# Single substitutions in a minibinder against a phosphoribosyltransferase

The target is a phosphoribosyltransferase with the sequence: MKIRNYSWNDFDAAVMASQRPEGKSLYGLPRGGLIFAVALSHKYNLPLIDYPDSHTILIDDIADKGKNIYKARQQFGLLTAVVLVKRHSCRASNILFIEEVKTEDWIVFPWENKEKAQEDYRQYISRK

The starting minibinder has the sequence: SEKLEEILRNAERVMARALERLREAPPEDHVAIARRGIDELQVYRDAVYLIEDDGEGVDLAEVEYVLEQIQSRIERLQRLLEEAERQ

Backbone model:
């Protein structure tokens, strides 16, 4: 397992590769999902909202096990989620993705604080 | 486990409510009722997956049993959904 730095260029390519979400509005899961949601909102002229309905698409950066998506679905129902990265091992229902990965590499997104991300990685490794 | 037992009870309530609504509602509402029931059961199945993924102190036989119960109910509602779509 290694650190993978997901660059702003990777992010731009992902937004370019995206398809229009099949819904009427977007809800970005804080915090990383907000950045992808803003990009999709501009590209497809879809409103960002802070209270989802049945036509809202959930947006996140990564679906590792889908915990954040599950939390949102407890409140708002089984909404489609769109993520930049989905792990193959994630079994959560109804997730669309730009990229599916089989690796366990620690993904650091370009908007994250690099020092904190490094500390979080060290903490994760030390548990094993 | 207390969490798995609660999830199963909630899944059973969802299934019972869906079946009651299907008995009471006119046929044109059956697709929506079945689909809603499937969606709600999928949320509970996702919860069981998250418990299994945590790994610590998890009784895998109990997880498998609960997953089988939820999946069986999803499959039953899927068959009812397909029947309703043919009407």
């Amino acid at each position: 397992m290694k650190i993978r730095n997901y660059s702003w260029n990777d992010f731009d390519a992902a937004v370019m590769a995206s398809q229009r979400p099949e819904g009427k509005s977007l809800y970005g899961l804080p915090r990383g999902g907000l950045i992808f949601a803003v990009a999709l909102s501009h590209k497809y002229n879809l409103p960002l909202i802070d209270y989802p309905d049945s036509h809202t698409i959930l947006i996140d950066d990564i679906a590792d096990k889908g915990k954040n998506i599950y939390k949102a679905r407890q409140q708002f129902g089984l909404l489609t989620a769109v993520v930049l990265v989905k792990r193959h091992s994630c079994r959560a229902s109804n997730i669309l993705f730009i990229e599916e990965v089989k690796t366990e590499d620690w993904i650091v997104f370009p908007w994250e604080n690099k020092e904190k991300a490094q500390e979080d990685y060290r903490q994760y490794i030390s548990r094993k | 486990s207390e969490k798995l037992e609660e999830i199963l009870r909630n899944a059973e309530r969802v299934m019972a409510r869906a079946l009651e609504r299907l008995r009471e509602a006119p046929p044109e509402d059956h697709v929506a009722i079945a689909r809603r029931g499937i969606d709600e059961l999928q949320v509970y199945r996702d919860a069981v997956y998250l418990i299994e993924d945590d790994g610590e102190g998890v009784d895998l036989a109990e997880v498998e049993y609960v997953l089988e119960q939820i999946q069986s109910r999803i499959e039953r509602l899927q068959r009812l959904l397909e029947e309703a779509e043919r009407q």

All structures and binding outcomes described here are computed predictions, and none has been tested by experiment.

1. In the E52->W variant, predicted recognition of the target is far poorer than in the starting design, which is the first parent. E52, on helix 2 of the binder, forms a salt bridge with target R91, whereas the tryptophan variant cannot be placed reliably on the target. Either the lost charge or the added bulk could be responsible.

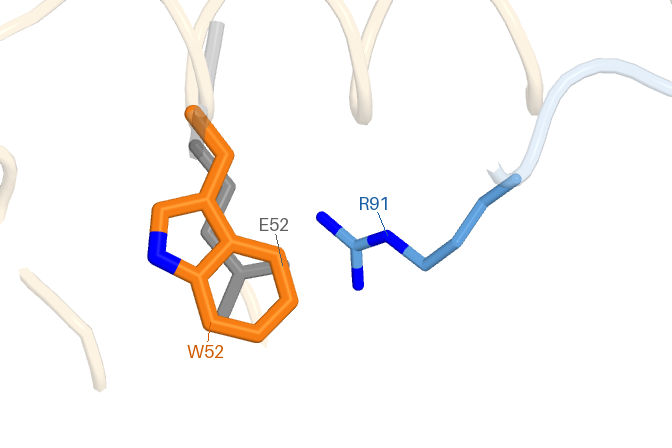
E52->W is laid onto the parent's pose beside target R91, with the old side chain in gray, the new one in orange and the target residue in blue. The close-ups each come from a single predicted structure, whose polar contacts are dashed; a bond that most other predictions lack is treated as absent in the text.

2. E5->D is expected to leave the binder holding the target about as tightly as the parent does. Position 5 lies on helix 1, and neither acid makes a lasting contact with the target, so shortening the side chain presumably changes little.

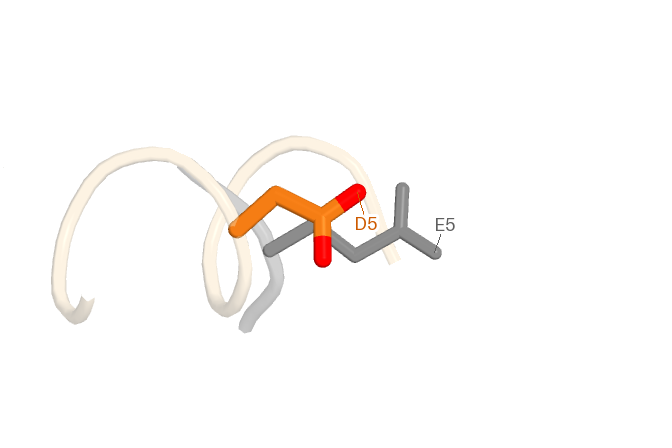
E5->D is shown with no target residue close enough to draw.

3. Variant E52->A is modelled as a severely compromised binder. The salt bridge to target R91 is no longer possible, and again no dependable binding arrangement emerges. Since a small replacement fails as a large one does, the missing carboxylate is the likelier cause in both designs.

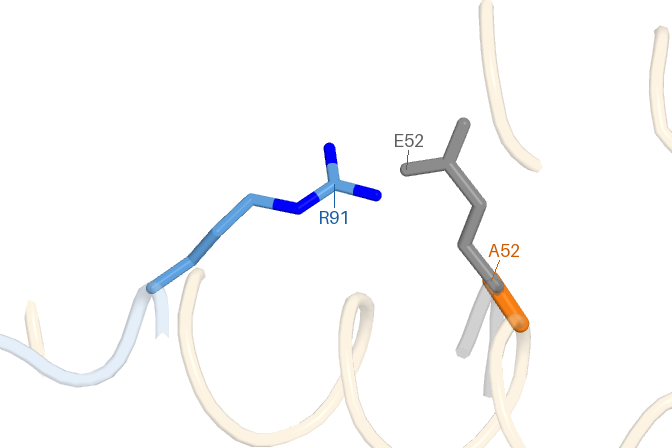
E52->A is shown with target R91.

4. With A47->G, predicted binding goes up sharply, and this design becomes the parent. A47 on helix 2 rests against target Y70, which glycine only grazes. Binder V43 exchanges its contact with target L78 for one with R73, and binder R36 now reaches L78. Glycine usually costs helix stability, but removing the methyl group may let this helix settle more favorably against the target.

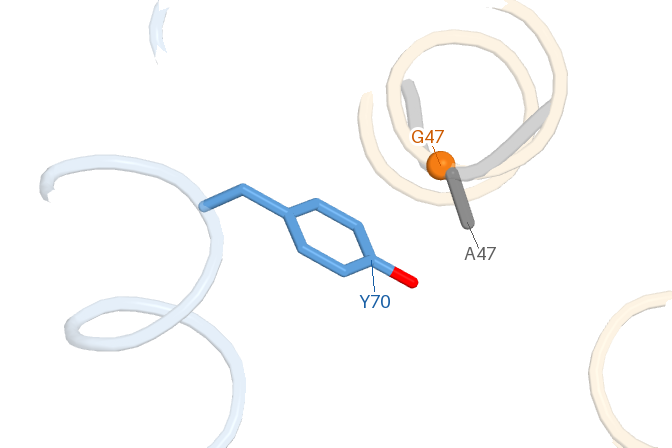
A47->G is shown with target Y70.

5. In the R36->Y variant, computed recognition is about equal to that of the parent, which is retained. Both residues at this helix 2 position lie against target L78, suggesting that an aromatic ring can stand in for the aliphatic stem of arginine.

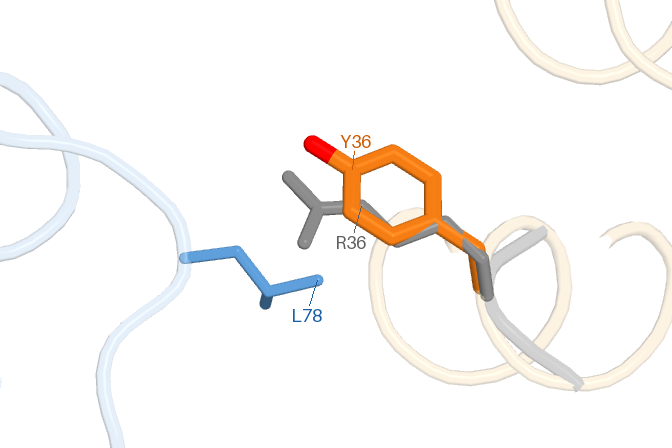
R36->Y is shown with target L78.

6. E20->R is predicted to leave the binder's grip essentially unchanged. Neither residue at this helix 1 position engages the target consistently, which probably explains why even a charge reversal is tolerated.

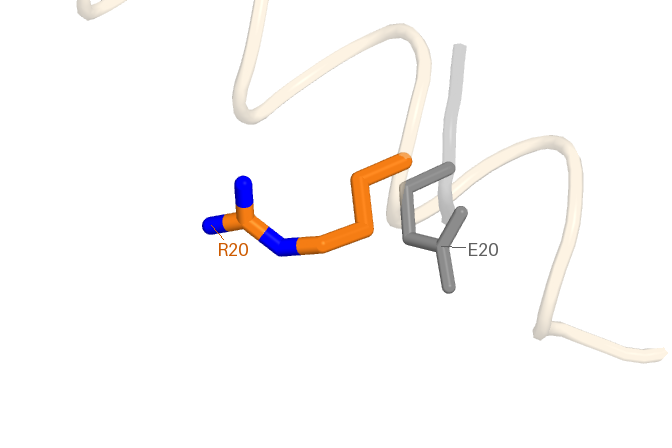
E20->R is shown with no target residue within drawing range.

7. Variant D53->Q behaves in the prediction as a weaker binder than the parent. D53 on helix 2 lies against target K65 and pairs with the charge of R91, while glutamine only brushes them. Binder Y49 loses its backbone hydrogen bond to R91, and binder R36 leaves target L78. A new salt bridge between binder D54 and target K65 apparently cannot make up for removing an acid from this basic patch.

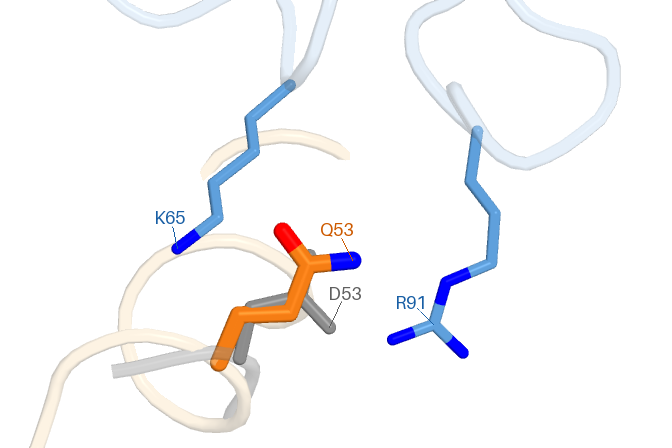
D53->Q is shown with target K65 and R91.

8. With D39->W, predicted binding stays roughly level, and the parent is kept. The aspartate on helix 2 touches target L78, and tryptophan extends this to L79, T80 and N94. Binder Q42 also gains a hydrogen bond to N94, and binder V43 regains L78. The contacts do not explain why this broader footprint brings no benefit.

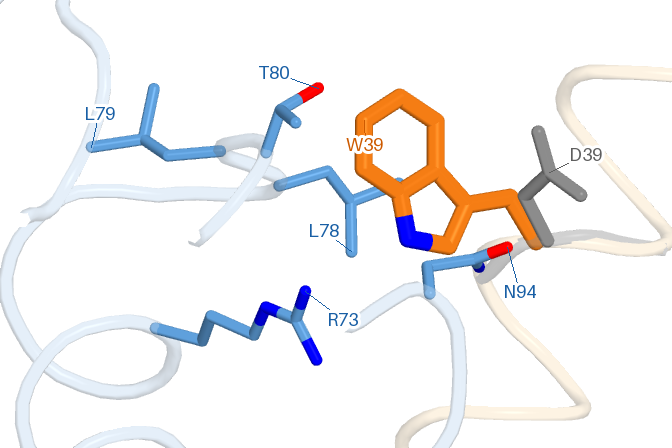
D39->W is shown with target R73, L78, L79, T80 and N94.

9. In the L50->F variant, modelled recognition is much poorer than in the parent. L50 on helix 2 nestles among target K65, K67 and Y70, and phenylalanine additionally reaches G66 and R91. Although binder Q42 gains a hydrogen bond to target N94, R91 loses both its salt bridge with binder E52 and its hydrogen bond with the Y49 backbone. Binder V43 also parts from target Y70. The ring seems to be accommodated at the expense of neighboring interactions.

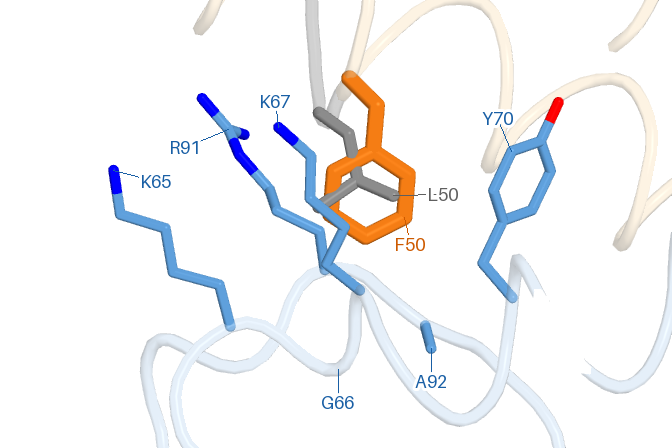
L50->F is shown with target K65, G66, K67, Y70, R91 and A92.

10. Y49->F is expected to leave the binder attached about as firmly as the parent. Both residues at this helix 2 position lean on target R91 and hydrogen-bond to it through the backbone, so the hydroxyl appears dispensable. The contact between binder R36 and target L78 disappears without evident cost.

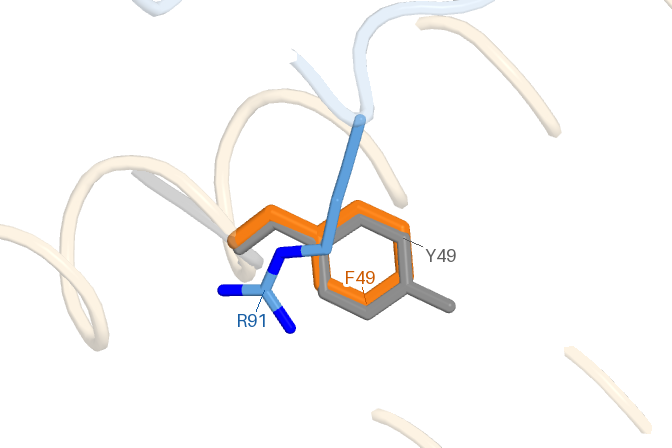
Y49->F is shown with target R91.

11. Variant D46->N is computed to be a greatly compromised binder. D46 on helix 2 sits against target A92 and S93 and hydrogen-bonds to both the backbone and side chain of S93. Asparagine keeps only the A92 contact, and binder R36 loses target L78. As the two residues are similar in size, the site probably favors the charge and paired acceptor oxygens of a carboxylate.

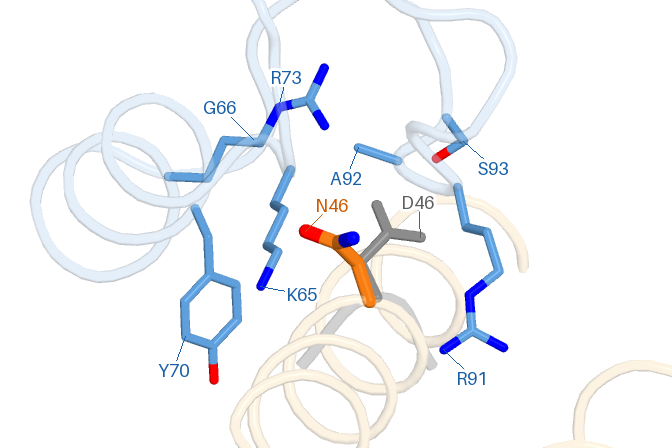
D46->N is shown among target residues including Y70, R73, A92 and S93.

12. With R36->Q, predicted binding goes down. Arginine reaches target L78, whereas glutamine finds no stable partner. The shorter, polar side chain may offer too little surface to the leucine.

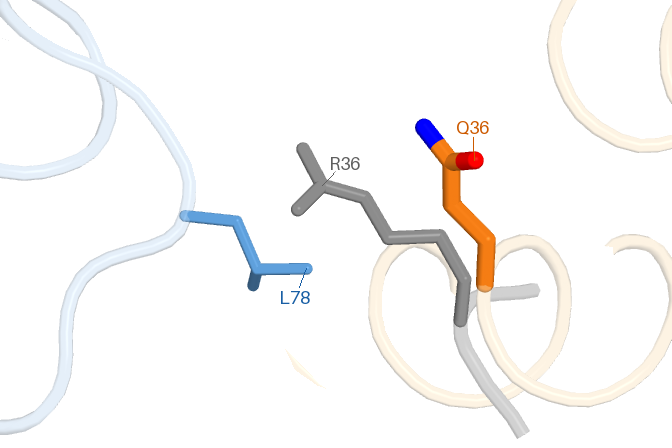
R36->Q is shown with target L78.

13. In the D46->Q variant, predicted recognition falls far below that of the parent. Glutamine touches target Y70 and A92 and hydrogen-bonds to R73 and S93, but lacks the aspartate's bond to the S93 backbone. Binder Q42 and V43 replace R36 on target L78, and V43 also reaches target Q74. Both amides at position 46 thus give up the charge and the backbone bond, for which added contacts seem a poor exchange.

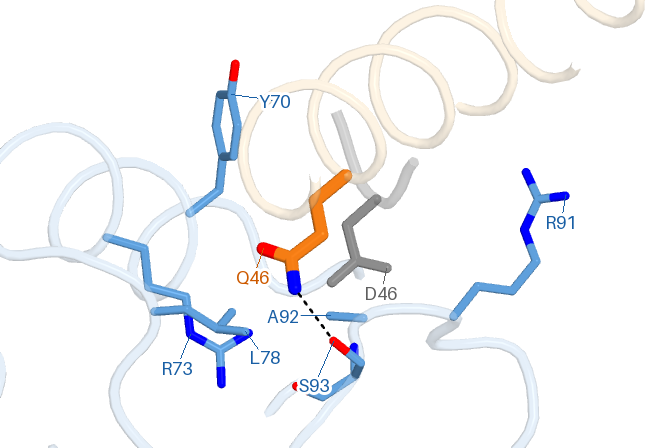
D46->Q is shown with target Y70, R73, L78, R91, A92 and S93.

14. R36->I is predicted to leave the binder holding the target less tightly. Isoleucine only skims target L78, against which arginine rests. Taken with the tyrosine and glutamine designs, this suggests that reach matters more than hydrophobicity here.

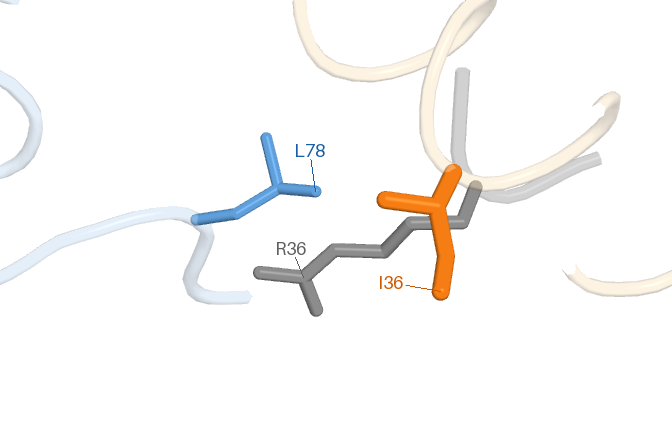
R36->I is shown with target L78.

15. Variant L50->K is modelled as a far weaker binder than the parent. Leucine fits against target K65, K67 and Y70, but the lysine variant has no well-defined position on the target. Repulsion from the target's lysines and the loss of nonpolar packing are both plausible causes.

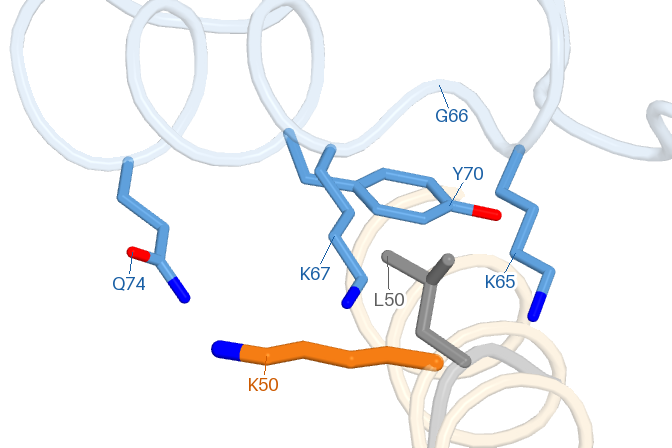
L50->K is shown with target K65, G66, K67, Y70 and Q74.

16. With D53->Y, computed binding drops steeply. Tyrosine preserves the contact with target K65 but cannot form the salt bridge to R91, and the backbone hydrogen bond from binder Y49 to R91 is lost as well. Glutamine causes the same losses, so the aspartate may help to hold R91 in place.

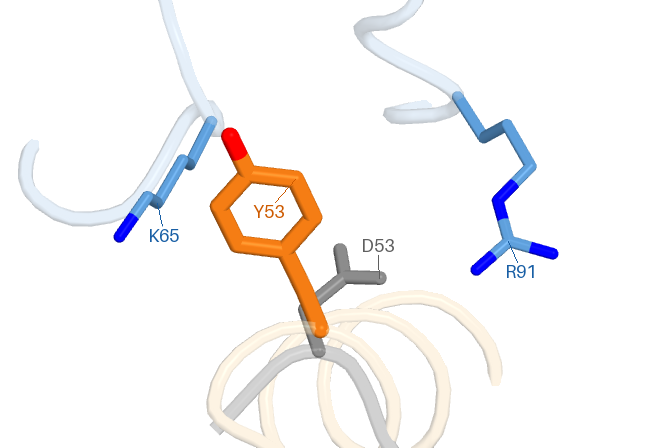
D53->Y is shown with target K65 and R91.

17. In the V43->F variant, predicted recognition is improved, and this design becomes the parent. Valine on helix 2 touches target Y70 and R73, while phenylalanine spans these together with Q74 and L78. Binder D46 gains contact with Y70, and binder R36 and D39 withdraw from L78. The ring probably covers a stretch of target surface that valine is too small to fill.

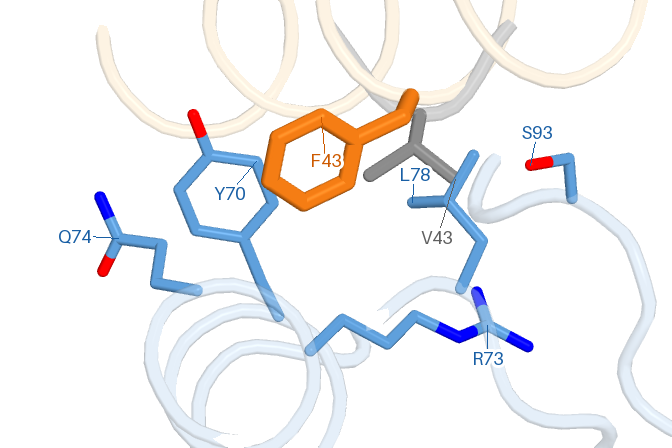
V43->F is shown with target Y70, R73, Q74, L78 and S93.

18. D46->N, now made in the parent carrying F43, is expected to leave the binder less tightly bound. Asparagine stays against target Y70 and A92 but loses the aspartate's salt bridge with R73 and all its interactions with S93. Binder D54 gains a salt bridge to target K67, which apparently does not compensate. The preference for aspartate therefore holds in both parents.

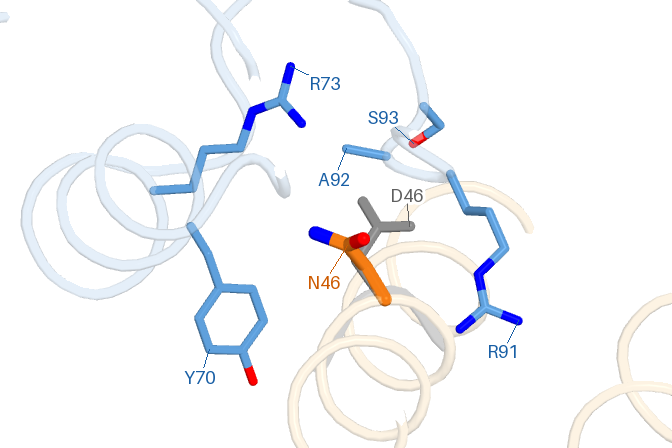
D46->N is shown with target Y70, R73, R91, A92 and S93.

The best design overall is design 17, which carries V43->F/A47->G and is predicted to bind far better than the starting design, through a confidently modelled interface. Its sequence is: SEKLEEILRNAERVMARALERLREAPPEDHVAIARRGIDELQFYRDGVYLIEDDGEGVDLAEVEYVLEQIQSRIERLQRLLEEAERQ

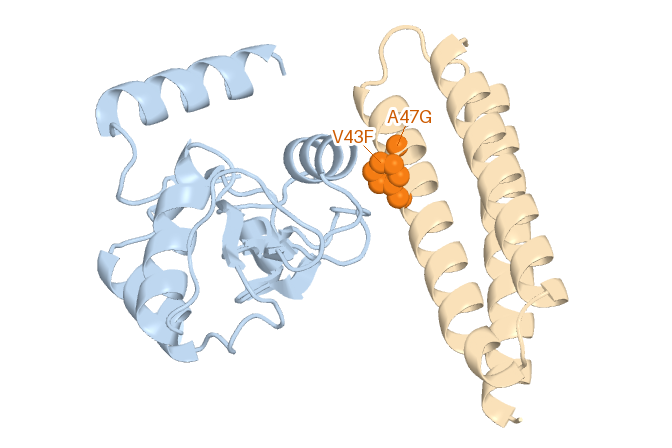
The final complex shows the target in pale blue and the binder in pale orange, with the V43->F/A47->G substitutions as orange spheres.

The predictions favor a binder that meets this target through helix 2, with acids facing its basic residues. Position 46 is best as aspartate, which hydrogen-bonds to target S93 and pairs with R73. Binder E52 and D53 both form salt bridges with target R91, and tyrosine or phenylalanine at position 49 lies against the same arginine. Around target Y70, the preferred size differs by position: phenylalanine at 43, glycine at 47 and leucine at 50.

The predictions argue against neutral replacements at 46, 52 and 53, and against phenylalanine or lysine at 50. With valine at 43, they prefer arginine or tyrosine at 36 to glutamine or isoleucine, although R36 no longer packs against the target in the final design. The substitutions tried on helix 1 bring no predicted gain, and neither does tryptophan at 39, despite its wider contact with the target.